Minibinder variants against a SpoVT-AbrB domain-containing protein

The target was a SpoVT-AbrB domain-containing protein from Verrucomicrobiota, or possibly one domain of it.

Target sequence: MPWSVPKCTAKPAGLTVGLPANSFEGVFDFKLDAKGRVSVPSEWRPGKGEALPLRLLQWRTLEVPVLKALSGEAFSAMIESIDGSDLSAGIKSQRKGLLYSRNTQVTINDQGKVLIPRKLVEEHGLEPGGSVHLFGRGTNFDIVSPRDHGAMLQAEEALLDDLYASVDFS

Starting 73-residue minibinder: SEFGLSPELLRAFEEYLAESKAYQQRLRRAAEAGDDEGYARAEFDFNVFLVFFHIFLAENPGARRLLERLARQ

Predicted structure:
């Protein structure tokens, strides 16, 4: 990585997070159809007759461009994190404004499809009929273009090398 | 000049670095204390902060180059 992402260095062995971790796991490749829809894995889908609302946030993971999909609750928690910070009211307003302007509401429908708005398809370098790469991140997932897919794989491999070097199995 | 940063942008960059350091210290303290809930909260808050630092770096290539130089030291 060209700059220090503050990696919270590897958690100690036997790590326990007291919060439930569930939702978006695995890495998958799908196709974007002519209307800008992409399938998600069956495990990510809502129940029959239901829709799962999400926010697509224009973002970077490991410095690779992504569309990050998160729940409305996760997005609200980001807003609350800014509000609870020790920053001036002006900075809080600017940061919240950026979050609101850089996200779009979408849904996963009961057929397991996500409609990506045309503006984001174009800006993120996706093409109808082309591949879309989905990276599960636990409580969220990343949508990665074919152009950036190799960079993402490379960035993750480099992270694993760092983790292997930093983990002590005594 | 070398990085093309105005005094205002350099000050903003330094403030982002200070904020980043504060989060890293908070994470370290939580880990040392075995405070799993505090660690998870600090990690979430840090990831929120990183959104804004990343946006700042993307909009200011000189700041990104400066960060890369500092990381090599």
């Amino acid at each position: 990585m060209p700059w220090s992402v503050p990696k919270c260095t590897a958690k100690p062995a036997g790590l326990t997070v007291g919060l439930p971790a569930n939702s978006f796991e695995g890495v998958f490749d799908f196709k974007l159809d002519a209307k800008g829809r992409v399938s998600v894995p069956s495990e990510w889908r809502p129940g029959k007759g239901e829709a799962l609302p999400l926010r697509l946030l224009q973002w970077r993971t490991l410095e690779v461009p992504v569309l990050k999909a998160l729940s409305g609750e996760a997005f609200s928690a980001m807003i609350e994190s800014i509000d609870g910070s020790d920053l001036s009211a002006g900075i809080k307003s600017q940061r919240k404004g950026l979050l609101y302007s850089r996200n779009t509401q979408v849904t996963i429908n009961d057929q397991g499809k996500v409609l990506i708005p045309r503006k984001l398809v174009e800006e993120h370098g996706l093409e109808p009929g082309g591949s879309v790469h989905l990276f599960g991140r636990g409580t969220n997932f990343d949508i990665v273009s074919p152009r950036d897919h190799g960079a993402m794989l490379q960035a993750e491999e480099a992270l694993l090398d760092d983790l292997y070097a930093s983990v002590d199995f005594s | 000049s070398e990085f093309g940063l105005s005094p205002e942008l350099l000050r903003a960059f330094e403030e982002y670095l200070a904020e980043s350091k504060a989060y890293q210290q908070r994470l370290r303290r939580a880990a040392e204390a075995g405070d799993d809930e505090g660690y998870a909260r600090a990690e979430f808050d840090f990831n929120v902060f990183l959104v804004f630092f990343h946006i700042f770096l993307a909009e200011n290539p000189g700041a990104r180059r400066l960060l890369e130089r500092l990381a090599r030291q």

The target's site combined nonpolar side chains, including Trp59 on a strand and Met78, Ile82, Leu98 and Leu99 on helices, with polar ones such as Ser81 and Arg95. All structures and binding effects here were computed and remain to be checked by experiment. Each candidate was built on the best design so far, the incumbent, and compared with it.

Candidate 1. Phe52Trp/Leu57Val changed the binder's second helix, where Phe52 lay against the target's Ile82, Arg95, Leu98 and Leu99 and Leu57 had no consistent partner. In this variant, the predicted interaction was greatly weakened, and no reliable bound arrangement emerged. The larger indole may not have fitted, but its effect could not be separated from that of the valine.

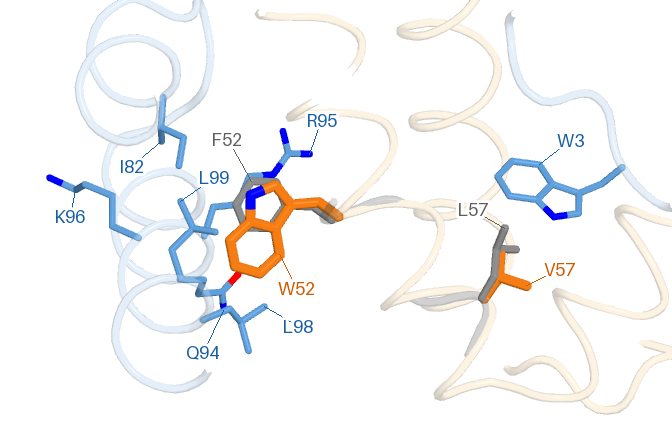
Phe52Trp/Leu57Val overlaid on the incumbent's pose, with old side chains gray, new ones orange and target residues, including Ile82, Arg95, Leu98 and Leu99, blue. In every panel, a dashed line is a polar contact in that particular model; the text goes by what most predictions agree on, which may be fewer bonds.

Candidate 2. Gln24Arg/Ala58Tyr replaced a first-helix glutamine touching target Pro6 and a second-helix alanine without a regular contact. The takeaway was that predicted binding improved, and both swaps were carried forward. The binder shifted, placing Arg24 against the target's Tyr164 and Ala165 and Tyr58 against its Arg60. Binder Lys21, Phe53 and Leu67 also picked up target Asp168, Tyr164 and Val167, respectively. The longer side chains probably extended the interface, though neither could be credited alone.

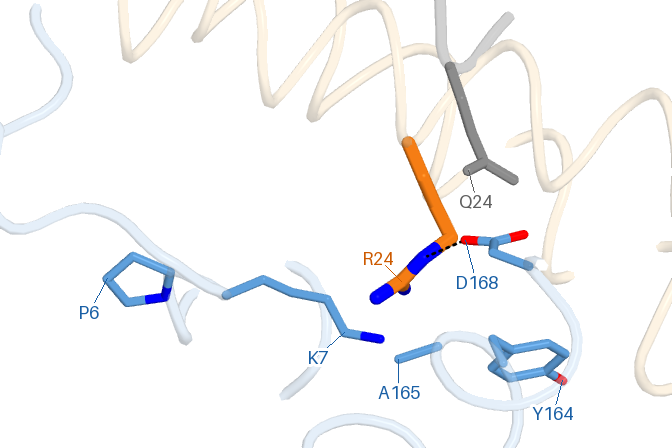
Gln24Arg with target Pro6, Tyr164, Ala165 and Asp168.

Candidate 3. Glu19Tyr/Phe52Asp changed the first-helix glutamate that formed a salt bridge with target Arg95, along with the ring beside that same arginine. The computed binding call was a large loss, and the binder could not be placed with confidence. Putting a carboxylate among nonpolar residues and removing an ion pair were both plausible causes.

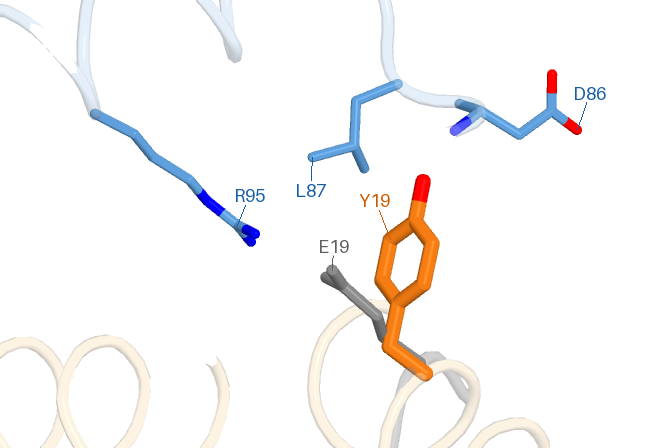
Glu19Tyr overlaid on the incumbent's pose, with target Asp86, Leu87 and Arg95.

Candidate 4. Glu19Met/Leu67Gly altered the same glutamate and a third-helix leucine resting on the target's Leu163, Tyr164 and Val167. Introducing the pair sharply lowered predicted affinity and left no dependable model of the complex. Methionine cannot form a salt bridge, while glycine removes packing and tends to destabilize helices, so either could have been responsible.

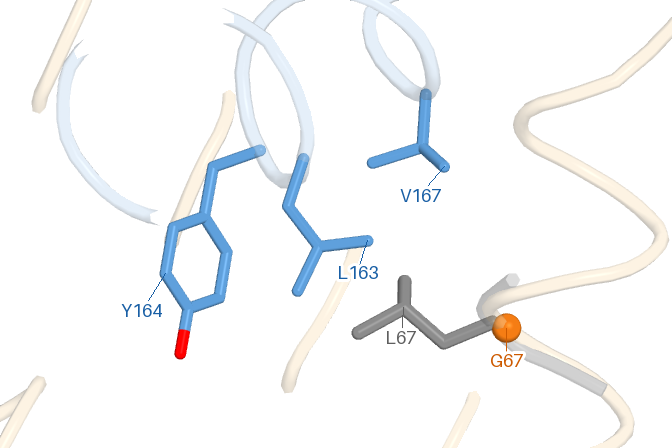
Leu67Gly overlaid on the incumbent's pose, with target Leu163, Tyr164 and Val167.

Candidate 5. Phe44Val replaced a second-helix ring that contacted the target's Trp3, Leu19, Pro20, Ala77, Met78 and Ser81. In this binder, the swap greatly reduced modelled binding, leaving the bound position uncertain. Valine is also hydrophobic, but it was probably too short to span this broad patch, and its branched shape suits helices less well.

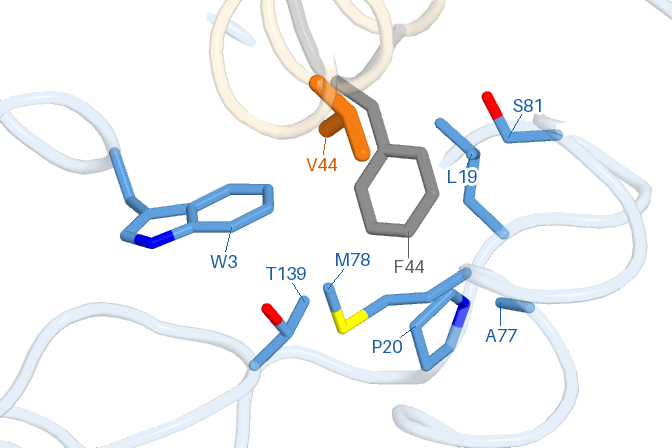
Phe44Val overlaid on the incumbent's pose, with target Trp3, Leu19, Pro20, Ala77, Met78 and Ser81.

Candidate 6. Phe49Asp changed a second-helix residue that only grazed target Arg95. In this variant, the computed interaction was much weaker, with no trustworthy placement of the binder. So light a contact did not explain the result. The ring may have supported the binder's own fold, or the new charge may have been poorly solvated.

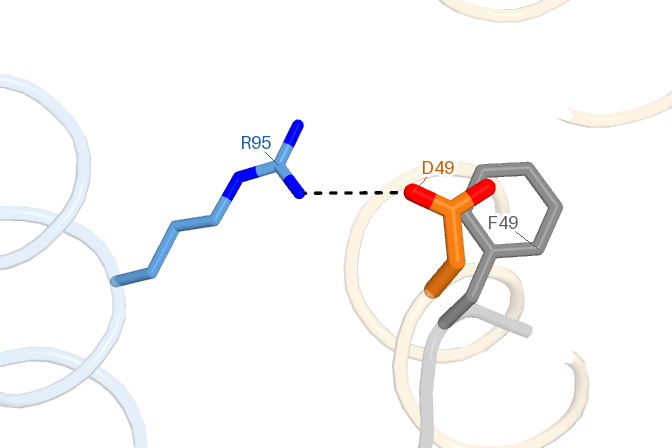
Phe49Asp with target Arg95.

Candidate 7. Ser20Ala removed a first-helix hydroxyl from a residue that lightly brushed target Tyr164. The takeaway was improved predicted binding, and this design became the incumbent. Ala20 settled against target Val167, although binder Lys21, Leu67 and Leu70 lost their respective contacts with target Asp168, Val167 and Phe169. Alanine favors helices and probably suited the nonpolar neighbor better.

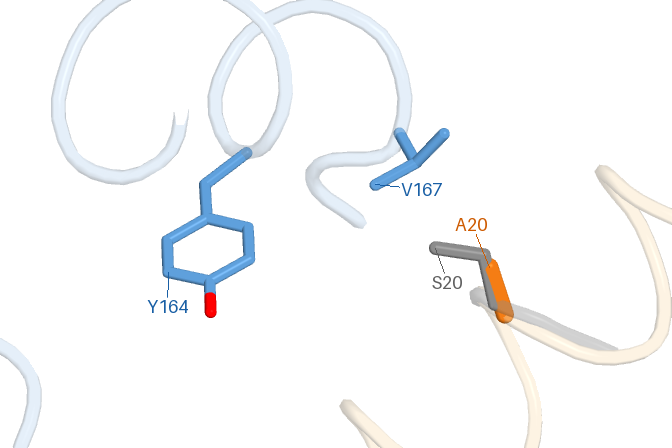
Ser20Ala with target Tyr164 and Val167.

Candidate 8. Glu43Val/Phe46Lys lay in the second helix, where Glu43 skimmed the target's Ser4, Val5 and Pro6 and Phe46 leaned on its Tyr164. The predicted binding call was a loss. Val43 found no stable partner, and Lys46 scarcely reached the tyrosine. Lost aromatic packing was a likely contributor, although neither swap was tested alone.

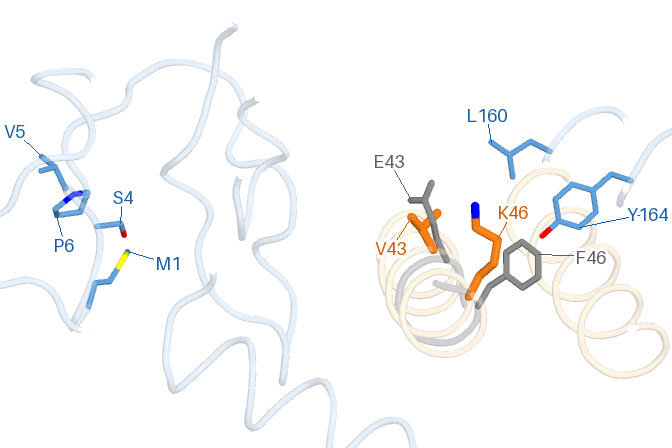
Glu43Val/Phe46Lys with target Ser4, Val5, Pro6 and Tyr164.

Candidate 9. Lys21Ala shortened a first-helix side chain then touching target Phe169. Introducing it kept predicted affinity about the same, and the incumbent was retained. Ala21 met target Val167, and binder His54 gained contact with target Thr61. Either the lysine contributed little or the new contacts compensated for it.

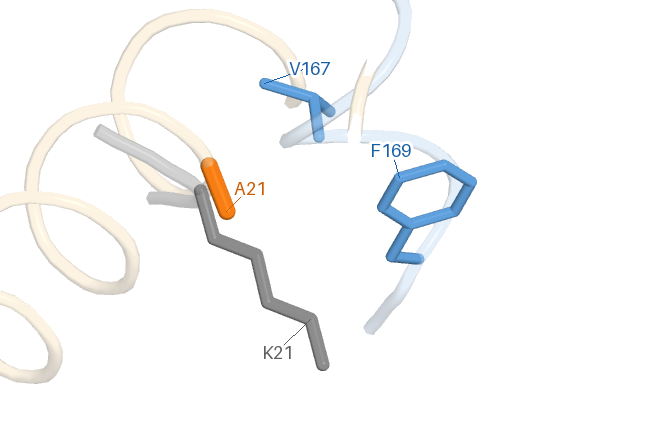
Lys21Ala with target Val167 and Phe169.

Candidate 10. Phe52Glu put an acid in place of the ring nestled among the target's Ile82, Arg95, Leu98 and Leu99. In this binder, the swap severely reduced predicted binding, and no convincing complex was obtained. Despite the nearby arginine, this patch appeared to need nonpolar bulk more than an opposite charge.

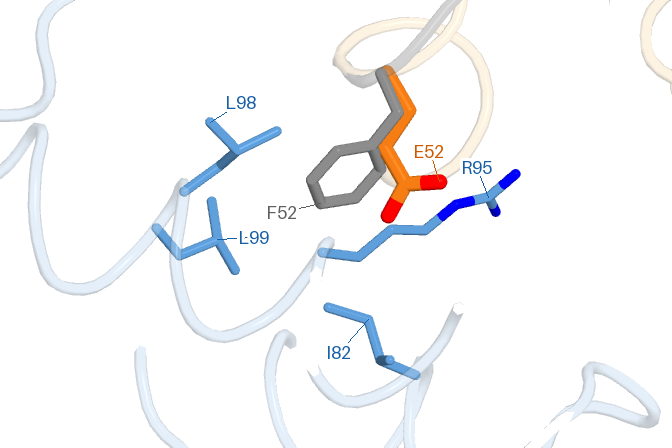
Phe52Glu overlaid on the incumbent's pose, with target Ile82, Arg95, Leu98 and Leu99.

Candidate 11. Glu37Phe/Ala71Leu replaced a second-helix glutamate in marginal contact with target Val17 and a third-helix alanine against target Asp162. In this variant, the modelled interaction was greatly weakened. Phe37 reached the target's Thr16 and Leu19, Leu71 touched its Asp162 and Ser166, and Ile55 met its Trp59. However, binder His54 lost a hydrogen bond to the target's Arg60 backbone, and binder Val48 and Arg64 parted from target Ile82 and Leu62. The added bulk may have disturbed the fit elsewhere.

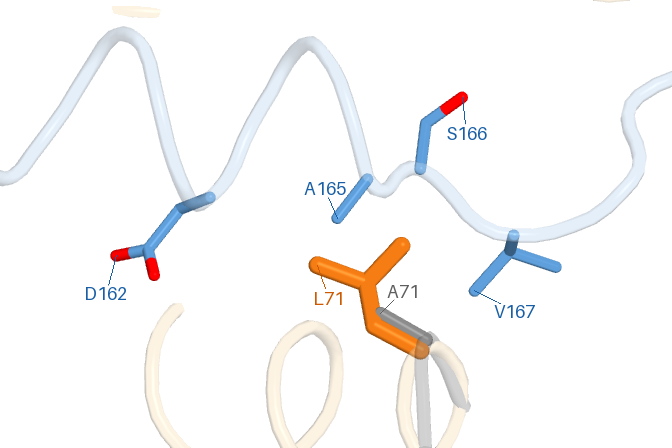
Ala71Leu with target Asp162 and Ser166, the old binder overlaid on the new pose.

Candidate 12. Glu37Met changed only that glutamate at the edge of target Val17. The takeaway was that predicted binding deteriorated sharply. The binder shifted, Met37 just brushed target Leu15, and binder Tyr58 gained a hydrogen bond to target Arg60, but the contacts lost in candidate 11 disappeared again. Both results suggested that a charged or polar residue suited position 37, for reasons its direct contacts did not reveal.

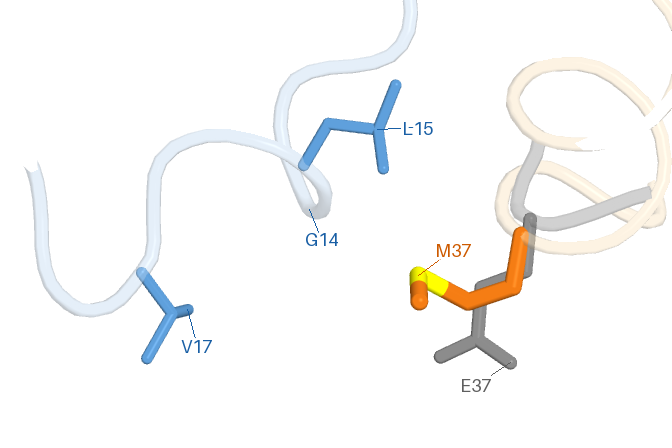
Glu37Met with target Gly14, Leu15 and Val17.

Candidate 13. Ala40Met/Ile55Tyr enlarged two second-helix residues, Ala40 faintly touching the target's Thr16 and Leu19 and Ile55 its Leu98 and Arg102. The computed binding call was a large loss. Met40 reached target Pro12, while Tyr55 lay against the target's Trp59, Leu98 and Arg102 and hydrogen-bonded to that arginine. Other contacts formed too, but the same His54, Val48 and Arg64 contacts were lost. Local gains may have come at the expense of overall fit.

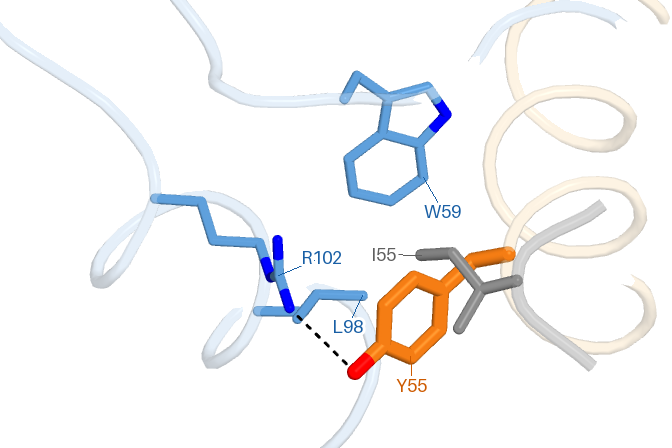
Ile55Tyr with target Trp59, Leu98 and Arg102.

Candidate 14. Val51Met lengthened a second-helix residue that sat against target Trp59. Introducing it greatly raised predicted affinity, and the swap was kept. Met51 still touched Trp59, added a backbone hydrogen bond with it and reached the target's Lys68 and Met78. Binder Leu17, Ala20 and Phe52 gained contacts with target Val167, Leu163 and Trp59, respectively, although Val48 left target Ile82 and Arg64 lost its salt bridge to target Glu63. Flexible methionine probably filled space beyond valine's reach.

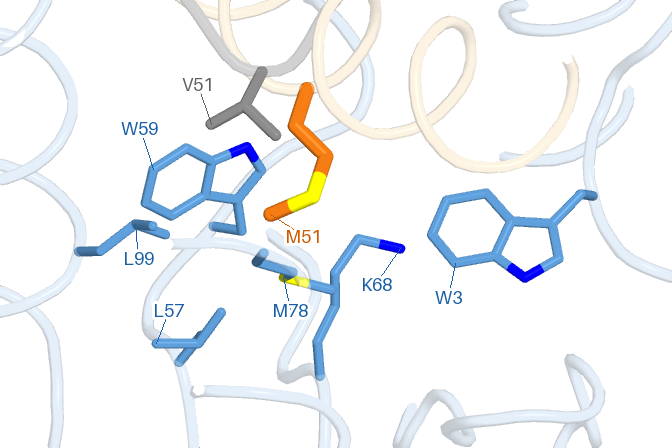
Val51Met with target Trp59, Lys68 and Met78.

Candidate 15. Phe52Gln substituted a neutral amide for the ring now contacting the target's Trp59, Ile82, Arg95, Leu98 and Leu99. In this binder, the swap greatly reduced computed binding, and no reliable docked structure resulted. Since glutamine is uncharged, losing the ring's shape and nonpolar surface seemed sufficient to undo the fit.

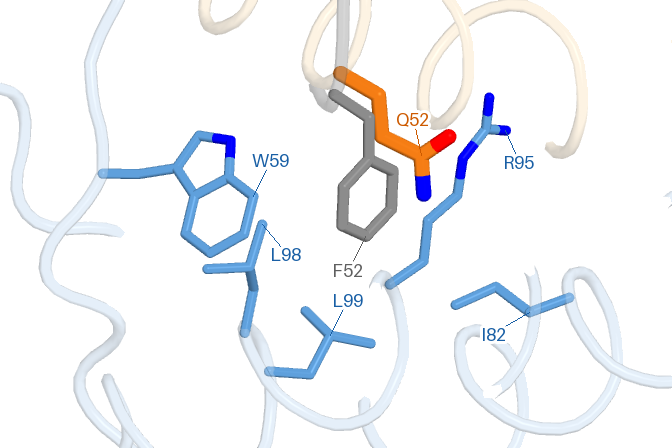
Phe52Gln overlaid on the incumbent's pose, with target Trp59, Ile82, Arg95, Leu98 and Leu99.

The best design was candidate 14, which carried Ser20Ala/Gln24Arg/Val51Met/Ala58Tyr. It ranked far above the start in predicted binding, and its interface was modelled with confidence.

Final sequence: SEFGLSPELLRAFEEYLAEAKAYRQRLRRAAEAGDDEGYARAEFDFNVFLMFFHIFLYENPGARRLLERLARQ

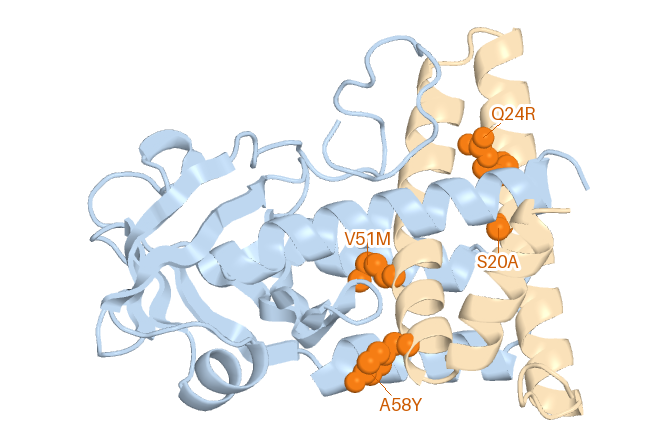
The whole final complex, with the target pale blue, the binder pale orange and side chains that differ from the start as orange spheres.

Against this target, the predictions favored a hydrophobic face on the binder's second helix. That meant a broad ring at 44 for the target's Leu19 and Met78 patch, a long, flexible methionine at 51 beside its Trp59, and phenylalanine at 52 against its Ile82, Leu98 and Leu99. Around that core, they favored a small nonpolar residue at 20 and, as a pair, arginine at 24 and tyrosine at 58, with Arg24 finally forming a salt bridge to target Asp168. Paired swaps gave less certain support for keeping binder Glu19, Phe46 and Leu67.

The predictions argued against shrinking 44, placing polar or acidic residues at 52, putting aspartate at 49 or making 37 hydrophobic. Extra bulk at lightly touching positions was no dependable route to better predicted binding, even when it added contacts.